User: I have a nanobody designed against the energy transducer TonB from Alteromonadaceae. How does it sit on its target?

Target: MKLQQLLLIMSAMMTLTSCTSHNTQVLNSSEPLDLTHSKIAAQEYWVAAKLVSPKYPVANARHKIAGCSRFKLSINSNGETVDTELIESYPNNKFVAPSQGALKQWLWTPTDQNEARKAITRLVQLDFYMTDAKNYAQAKRHCAVGTQY

Starting nanobody: QVQLVESGGGLVQAGGSLRLSCAVSGRSVSSLSMGWFRQAPGKEREFVAGILSSDDKTYVADSAKGRFTISRDNAKNSVYLQMDSLKPEDTALYYCAAMTYDVWFILSHDEFYNYWGQGTQVTVSS

Predicted complex (target, then binder):
């Protein structure tokens, strides 16, 4: 029921001297749970349901440029990607716009551990590795960080 | 229920070859994008090679480029990793994995693979 989001129940509050008993459940904040530190933790809450591929920018393909973009995504209680905050991209911002365009169409399904549909934030990286790119080795070095989350 | 079973690992001398097999059951391999990953003692799991479901487009990690080839055999519902010119650095537990997505840009990211095998050991002696 949506009215529970309007309850200003003090989590913690409360001592026996407060207006409510300590048995009152604390309502979670509407802010997403930050799971940007661990892709494993994020997967315990939401798994991908629909993944849309970004387009490889024509200019980048013509000039044989490889790279990546990494984002903090916000996943709402409906399983929608509602925000894509840029964390890092290489080279410069050449792959940012196509990545954000695709990521905003990604849909997620809650796991059994997340029956409450708790909203989260998590990291995702998209790689743009054309095999004959002139900067292929440099792109792989700059973009290697994604396997550690 | 999808299951992946690796085979073909073993002990081989440097410069030798092995072919790893991944038998898929419960679903047609043609509907899955497939990947091989490996983990050596004390190291993080890393991507080795992958193949898309839609067009058999392959991607091989730099450490294996020119030496390893991934392929699909729909008739045997299997995926293979042909490993040539093996080096001691290739010693690891090798995993087959599958995803239900056909997205090139995440093929090397293990977090999007839905199904995993138990792994097969490859040991390359000098």
């Amino acid at each position: 029921m949506k009215l529970q989001q309007l309850l200003l129940i003090m989590s913690a509050m409360m001592t026996l001297t407060s207006c409510t008993s300590h048995n009152t459940q604390v309502l979670n904040s509407s802010e997403p749970l930050d799971l940007t530190h661990s892709k494993i933790a994020a997967q315990e809450y939401w798994v991908a349901a629909k993944l849309v591929s970004p387009k490889y920018p024509v200019a980048n393909a013509r000039h044989k440029i490889a790279g990546c973009s990494r984002f903090k995504l916000s996943i709402n209680s409906n399983g929608e990607t509602v925000d894509t905050e840029l964390i890092e991209s290489y080279p410069n911002n050449k792959f940012v716009a196509p990545s954000q365009g695709a990521l905003k169409q990604w849909l997620w399904t809650p796991t059994d551990q997340n029956e409450a549909r708790k909203a989260i934030t998590r990291l995702v990286q998209l790689d743009f590795y054309m095999t004959d790119a002139k900067n292929y080795a440099q792109a792989k070095r700059h973009c290697a960080v994604g396997t550690q989350y | 229920q999808v299951q992946l079973v690796e085979s073909g690992g073993g002990l081989v001398q440097a410069g030798g070859s092995l072919r790893l097999s991944c038998a898929v059951s419960g679903r047609s391999v043609s509907s899955l994008s497939m990947g091989w990953f490996r983990q050596a003692p004390g190291k993080e799991r890393e991507f080795v090679a992958g193949i898309l479901s839609s067009d058999d487009k392959t991607y091989v990690a730099d450490s294996a480029k020119g030496r390893f080839t991934i392929s699909r055999d729909n008739a045997k519902n299997s995926v293979y990793l042909q490993m040539d010119s093996l080096k001691p650095e290739d010693t690891a537990l090798y995993y087959c994995a599958a995803m239900t997505y056909d997205v090139w840009f995440i093929l090397s990211h293990d977090e999007f693979y839905n199904y995993w095998g138990q792994g097969t050991q490859v040991t390359v002696s000098s």

Expert: It sits mainly on its CDR3 loop. With each chain numbered sequentially, binder Y101, V103 and F112 gather around target L51, while binder F105 and H109 lie along the target strand containing D127. Binder D110 and E111 pair with target K39. Outside CDR3, binder Y59 and D62 reach target K140. These structures are models, and every binding outcome is predicted from them rather than measured.

User: Each variant builds on the best design so far, the parent sequence. What does E111->A/F112->I do to the nanobody?

Expert: E111 forms salt bridges with target K39 and R122, and F112 rests against target L51, W106 and V124. Computed binding goes down sharply, and no reliable pose emerges. Losing the charge, the aromatic ring or both could be responsible.

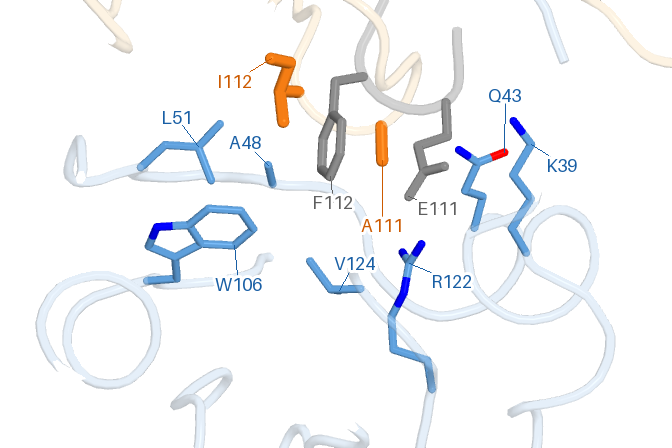
Binder mutations E111->A/F112->I are shown near target K39, L51, W106 and R122, with old side chains gray, new ones orange and target residues blue. Throughout, dashed lines are the polar contacts of just the one model drawn; the text follows the consensus of the predictions, so the two can differ.

User: What about Y101->S?

Expert: Y101 touches target A48 and L51 and hydrogen-bonds to the A48 backbone. The mutation is predicted to be advantageous and enters the parent sequence. Serine keeps the contact with target L51, which binder I106 now also reaches. A smaller residue may let the loop settle more comfortably than tyrosine does.

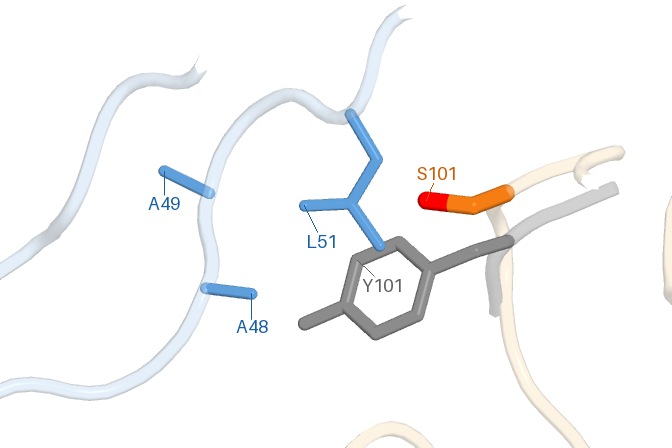
Binder Y101->S appears beside target A48, A49 and L51.

User: How does Y113->T fare?

Expert: Y113, in CDR3, has no persistent contact with the target. The variant scores far below the parent sequence and cannot be placed with confidence. Interface contacts do not explain this, though the tyrosine may support the loop's shape.

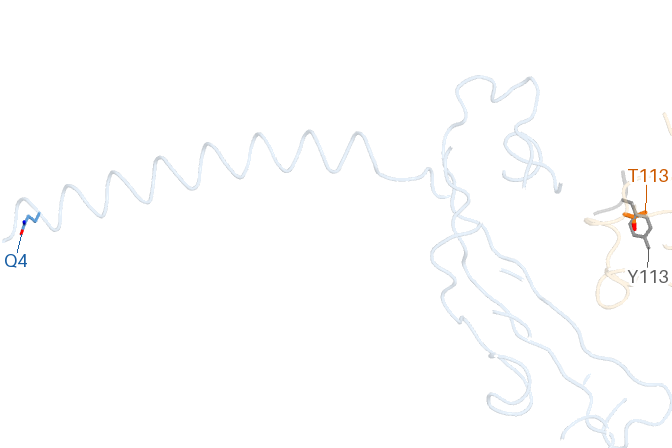
Binder Y113->T is drawn with target Q4.

User: And D102->L/F105->D?

Expert: D102 only grazes target S53. F105 lies against target P54, Y56 and L126 through F128, with a backbone hydrogen bond to D127. The pair is expected to hurt badly, leaving no dependable pose. A carboxylate probably suits this largely nonpolar patch poorly, although D102->L may contribute.

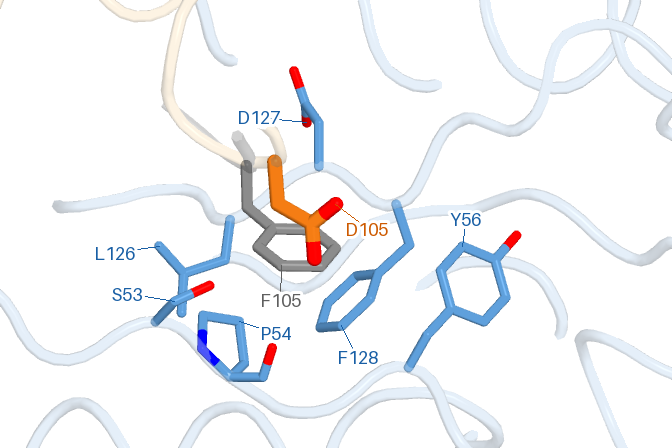
Binder F105->D is shown among target P54, Y56, L126, D127 and F128.

User: What happens with Y59->V/Y115->Q?

Expert: Y59, in CDR2, hydrogen-bonds to target K140, while Y115, in CDR3, makes no lasting contact. Computed binding goes down steeply. Neither new residue engages the target, despite gains elsewhere, such as binder W104 meeting target Y56. Valine may be too short, or Y115 may matter structurally.

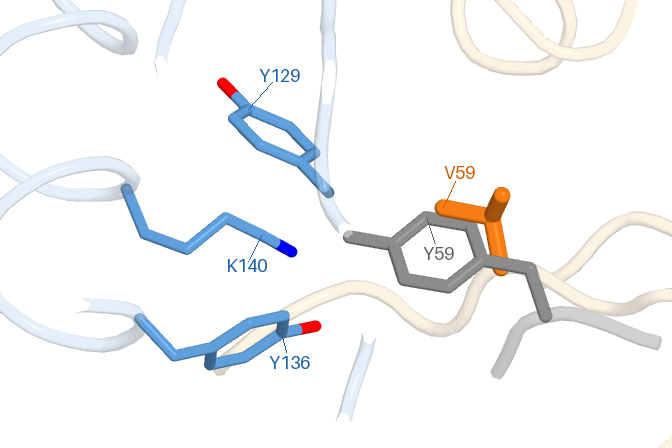
Binder Y59->V appears with target Y129, Y136 and K140.

User: What is the prediction for H109->G?

Expert: H109 leans on target Q125 and hydrogen-bonds to its backbone and to target D127. The mutation is predicted to be severely damaging, and the pose becomes uncertain. Glycine removes the side chain and adds flexibility, either of which could loosen the hold on this strand.

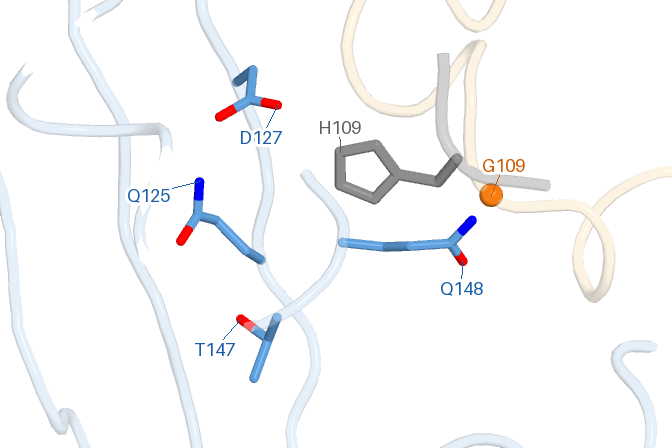
Binder H109->G is drawn near target Q125, D127 and T147.

User: How about F105->L/Y113->F?

Expert: F105 covers the target patch around P54 and F128, while Y113 has no regular target partner. This variant scores far below the parent sequence. The pose shifts, and leucine retains target P54 and F128 but loses Y56, L126 and the backbone bond to D127. Binder H109 also lets go of target Q125. Leucine may fill the patch poorly, but this pair cannot separate the mutations.

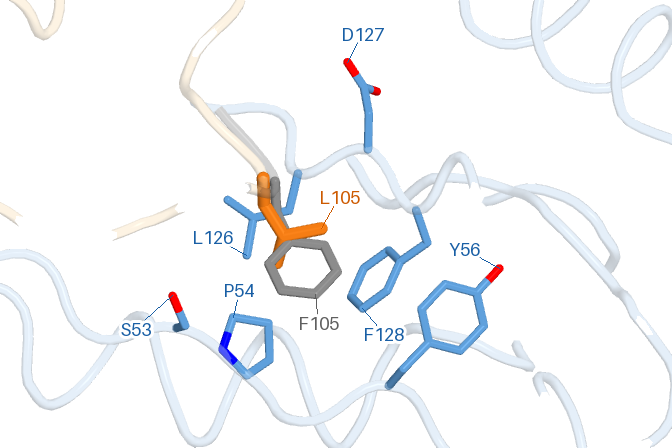
Binder F105->L is shown against target P54, Y56, D127 and F128.

User: And F105->L alone?

Expert: The same ring contacts around target P54 and F128 are at stake, with binder Y113 unchanged. Computed binding goes down heavily, with no credible pose. Hydrophobicity alone therefore seems insufficient here, and the broad, flat ring probably matters.

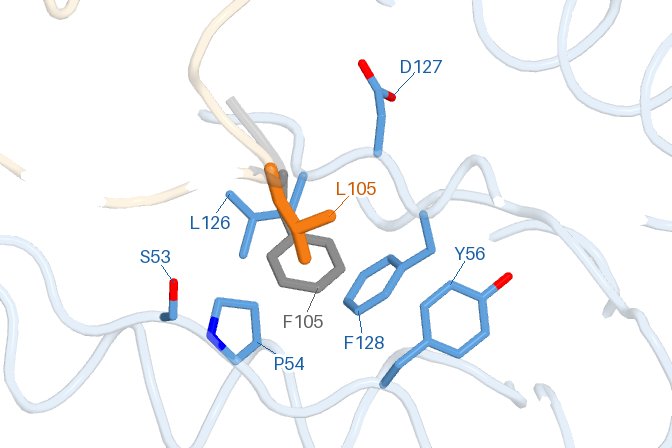
The single binder mutation F105->L appears with target P54, Y56, L126 and F128.

User: What does S101->D/Y113->K do?

Expert: S101 touches target L51, and Y113 has no stable target contact. The combination is expected to hurt greatly, and the models give no trustworthy placement. A charge beside the target's leucine may be costly, and replacing Y113 may again disturb the loop.

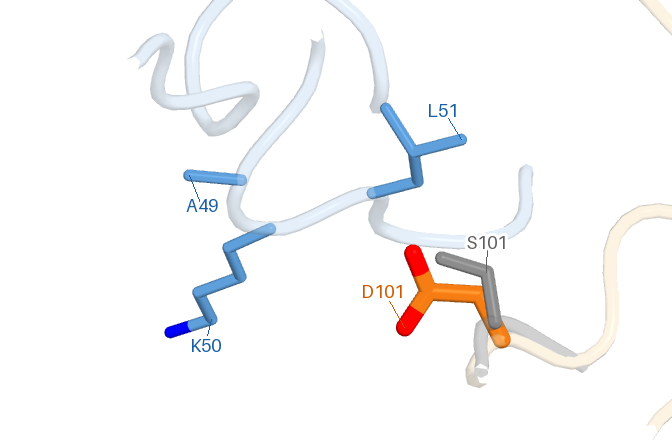
Binder S101->D, overlaid on the parent sequence's pose, is shown near target A49, K50 and L51.

User: What about S108->P?

Expert: Binder S108, in CDR3, just brushes target D127. Proline is predicted to be strongly damaging. It makes no consistent contact, and although binder I106 reaches target W106, binder H109 loses its bond to the target Q125 backbone. Proline's constrained backbone may pull its neighbor out of position.

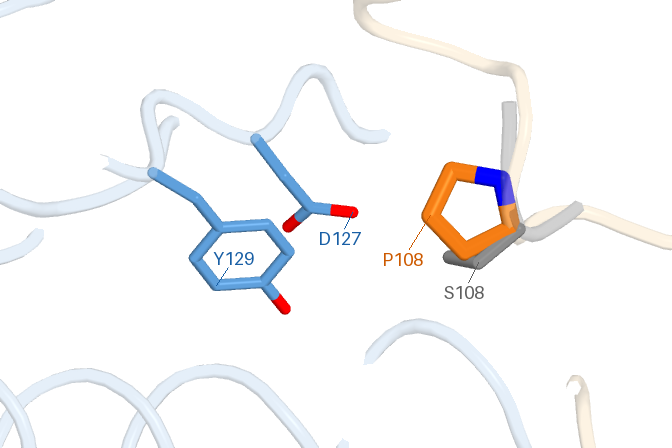
Binder S108->P is drawn beside target D127 and Y129.

User: How does L52->I/S101->H compare?

Expert: L52, in CDR2, has no sustained target contact, and S101 touches only target L51. Computed binding goes up, so both mutations join the parent sequence. Histidine spreads across target A48, A49 and L51 and hydrogen-bonds to the A48 backbone, while binder Y59 gains target Y129. I52 still has no partner. The histidine's wider coverage is a plausible cause, but its effect is not isolated.

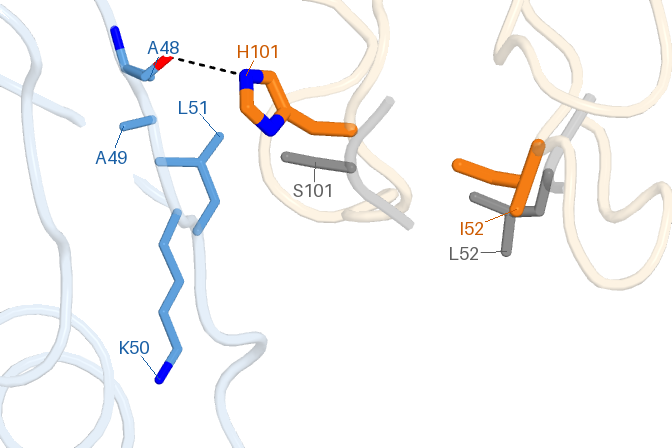
Binder L52->I/S101->H is shown with target A48, A49, K50 and L51.

User: And Y59->I/H101->F?

Expert: Y59 contacts target Y129 and hydrogen-bonds to target K140, while H101 covers target A48, A49 and L51. The variant scores above the parent sequence and replaces it. Isoleucine keeps Y129, and phenylalanine keeps the histidine's packing without its hydrogen bond. The binder V60 backbone now bonds to target K140, and binder W104 meets target M130. Nonpolar fit may matter more than side-chain hydrogen bonds at these positions, though neither mutation can take sole credit.

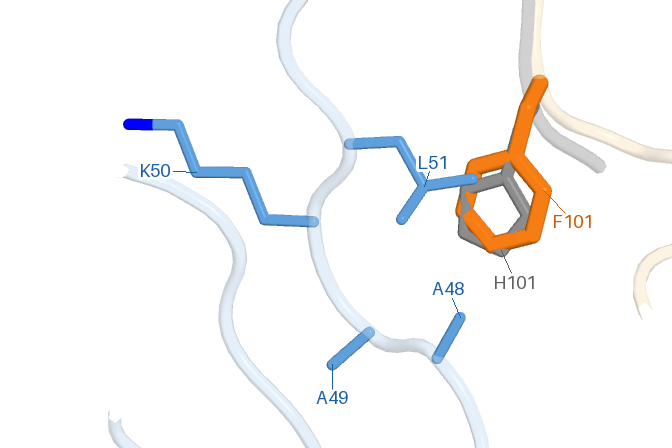
Binder H101->F appears against target A48, A49 and L51.

User: What happens with F101->Y/H109->R?

Expert: F101 rests on target A48, A49 and L51, and H109 engages target Q125, D127 and T147. The pair is expected to hurt. Tyrosine bonds to the target A48 backbone but loses A49. Arginine forms a salt bridge with target D127 and trades the bond to the Q125 backbone for one to C143. Either larger side chain might fit less well despite its new polar contacts.

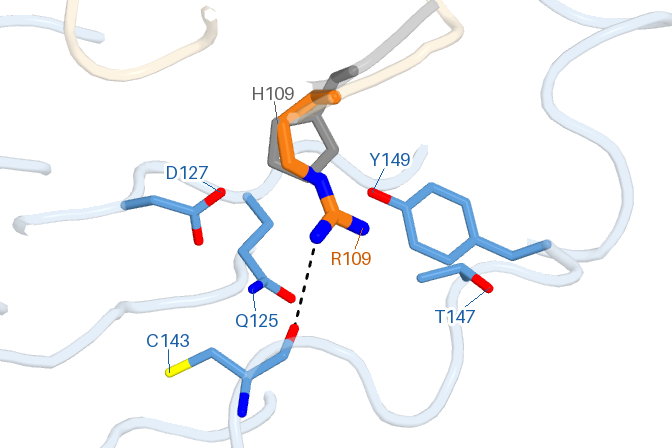
Binder H109->R is drawn among target Q125, D127, C143 and T147.

User: How does E111->Y fare?

Expert: E111 pairs with target K39 and R122, and its backbone bonds to target Q43. Computed binding goes down. Tyrosine keeps that bond and lies against target K39, I40 and Q43, but the salt bridges disappear. Extra packing apparently cannot replace the charge.

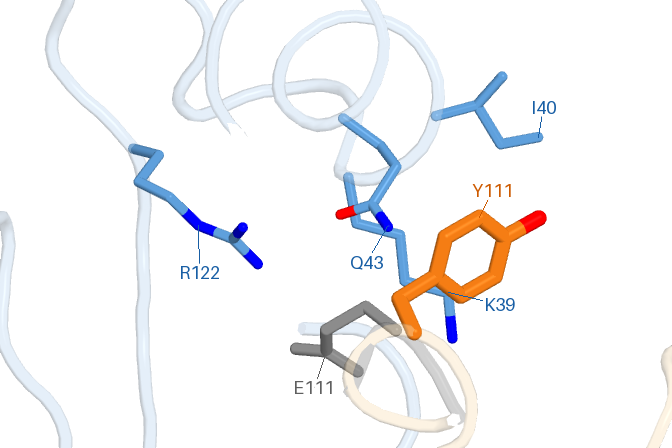
Binder E111->Y is shown near target K39, I40, Q43 and R122.

User: And E111->N?

Expert: This replaces the same glutamate between target K39 and R122. The variant scores below the parent sequence. Asparagine still touches target K39 and Q43 and adds a bond to the target Y149 backbone, but forms no salt bridge. Both neutral replacements suggest that this basic patch prefers an acid.

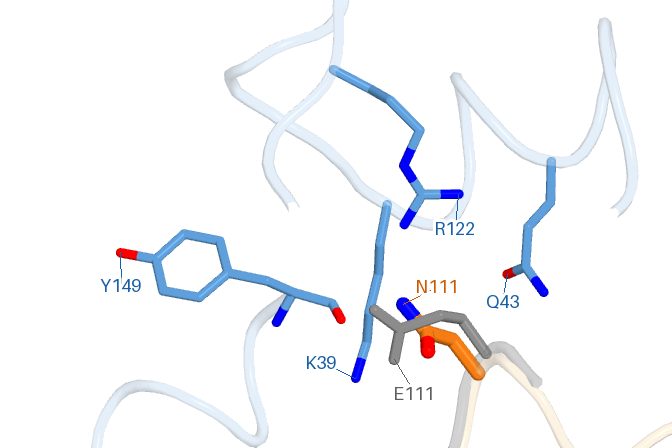
Binder E111->N appears with target K39, Q43, R122 and Y149.

User: What about F101->L/D110->N?

Expert: F101 spans target A48, A49 and L51, and D110 makes a salt bridge with target K39. Together the mutations are predicted to be highly damaging. Leucine reaches only L51, and asparagine offers K39 a neutral hydrogen bond. Reduced coverage and lost charge could each contribute.

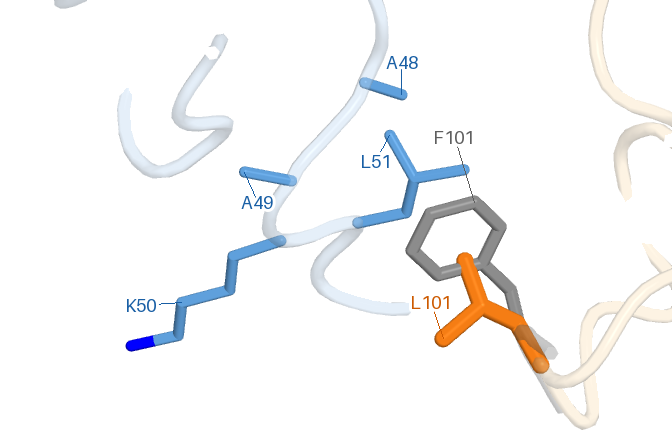
Binder F101->L is drawn beside target A48, A49 and L51.

User: What does F101->L/F105->L do?

Expert: F101 covers the target surface around L51, while F105 contacts target S53, P54, D127 and F128. Computed binding goes down drastically, and no convincing pose remains. This agrees with the result for F105->L alone, so the share due to position 101 is unclear.

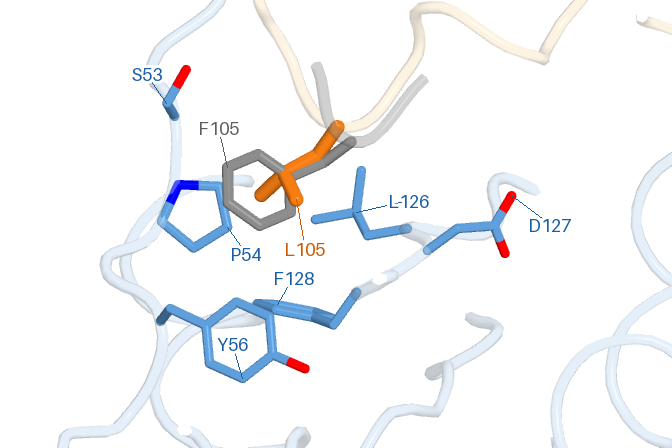
Binder F105->L is shown among target S53, P54, D127 and F128.

User: How about I59->L?

Expert: I59 sits against target Y129. The mutation is expected to help and is carried into the parent sequence. Leucine keeps that contact, while binder W104 exchanges its packing on target Y56, Y129 and M130 for a hydrogen bond to the Y129 backbone. Leucine's different branching may allow a better local fit, though the contacts do not establish why.

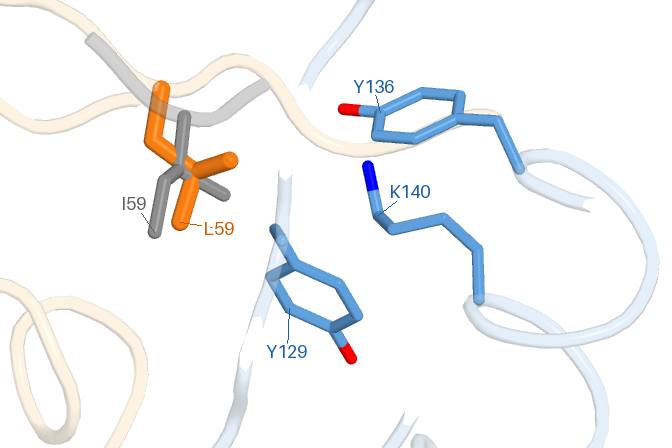
Binder I59->L appears near target Y129, Y136 and K140.

User: Which design is best overall?

Expert: The one carrying L52->I/Y59->L/Y101->F relative to the start. It scores far above the starting nanobody, and its interface is predicted with confidence.

Final nanobody: QVQLVESGGGLVQAGGSLRLSCAVSGRSVSSLSMGWFRQAPGKEREFVAGIISSDDKTLVADSAKGRFTISRDNAKNSVYLQMDSLKPEDTALYYCAAMTFDVWFILSHDEFYNYWGQGTQVTVSS

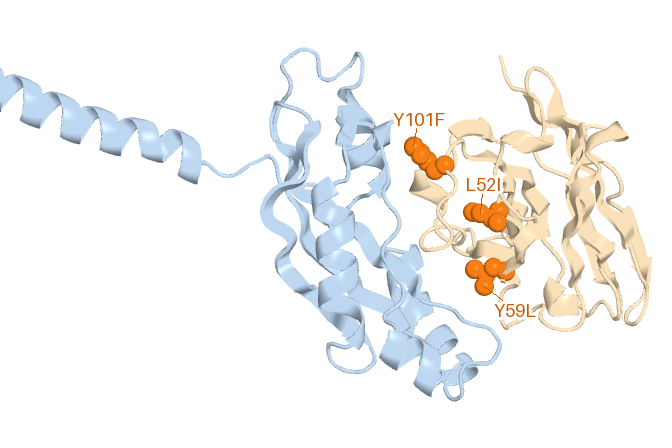
The whole final complex shows the target in pale blue and the binder in pale orange, with side chains that differ from the start as orange spheres.

User: What does this target want from a binder?

Expert: The predictions favor a CDR3 that lays aromatic rings on the target's nonpolar patches. The clearest case is binder F105, against target P54 and F128, where even leucine falls far short. Binder F101 and F112 surround target L51, although the evidence for both comes from paired mutations. Size alone is not enough at binder position 101, since serine scores above tyrosine.

Around those rings, the models favor binder H109 hydrogen-bonding to target Q125 and D127, an acid at binder 111 facing target K39 and R122, and probably another acid at binder 110. In CDR2, they prefer leucine to isoleucine at position 59, against target Y129.

The predictions argue against shrinking F105, neutralizing E111, or putting proline at binder 108 or glycine at 109. They also favor keeping binder Y113, since a residue with no steady partner on the target may still hold the loop in shape.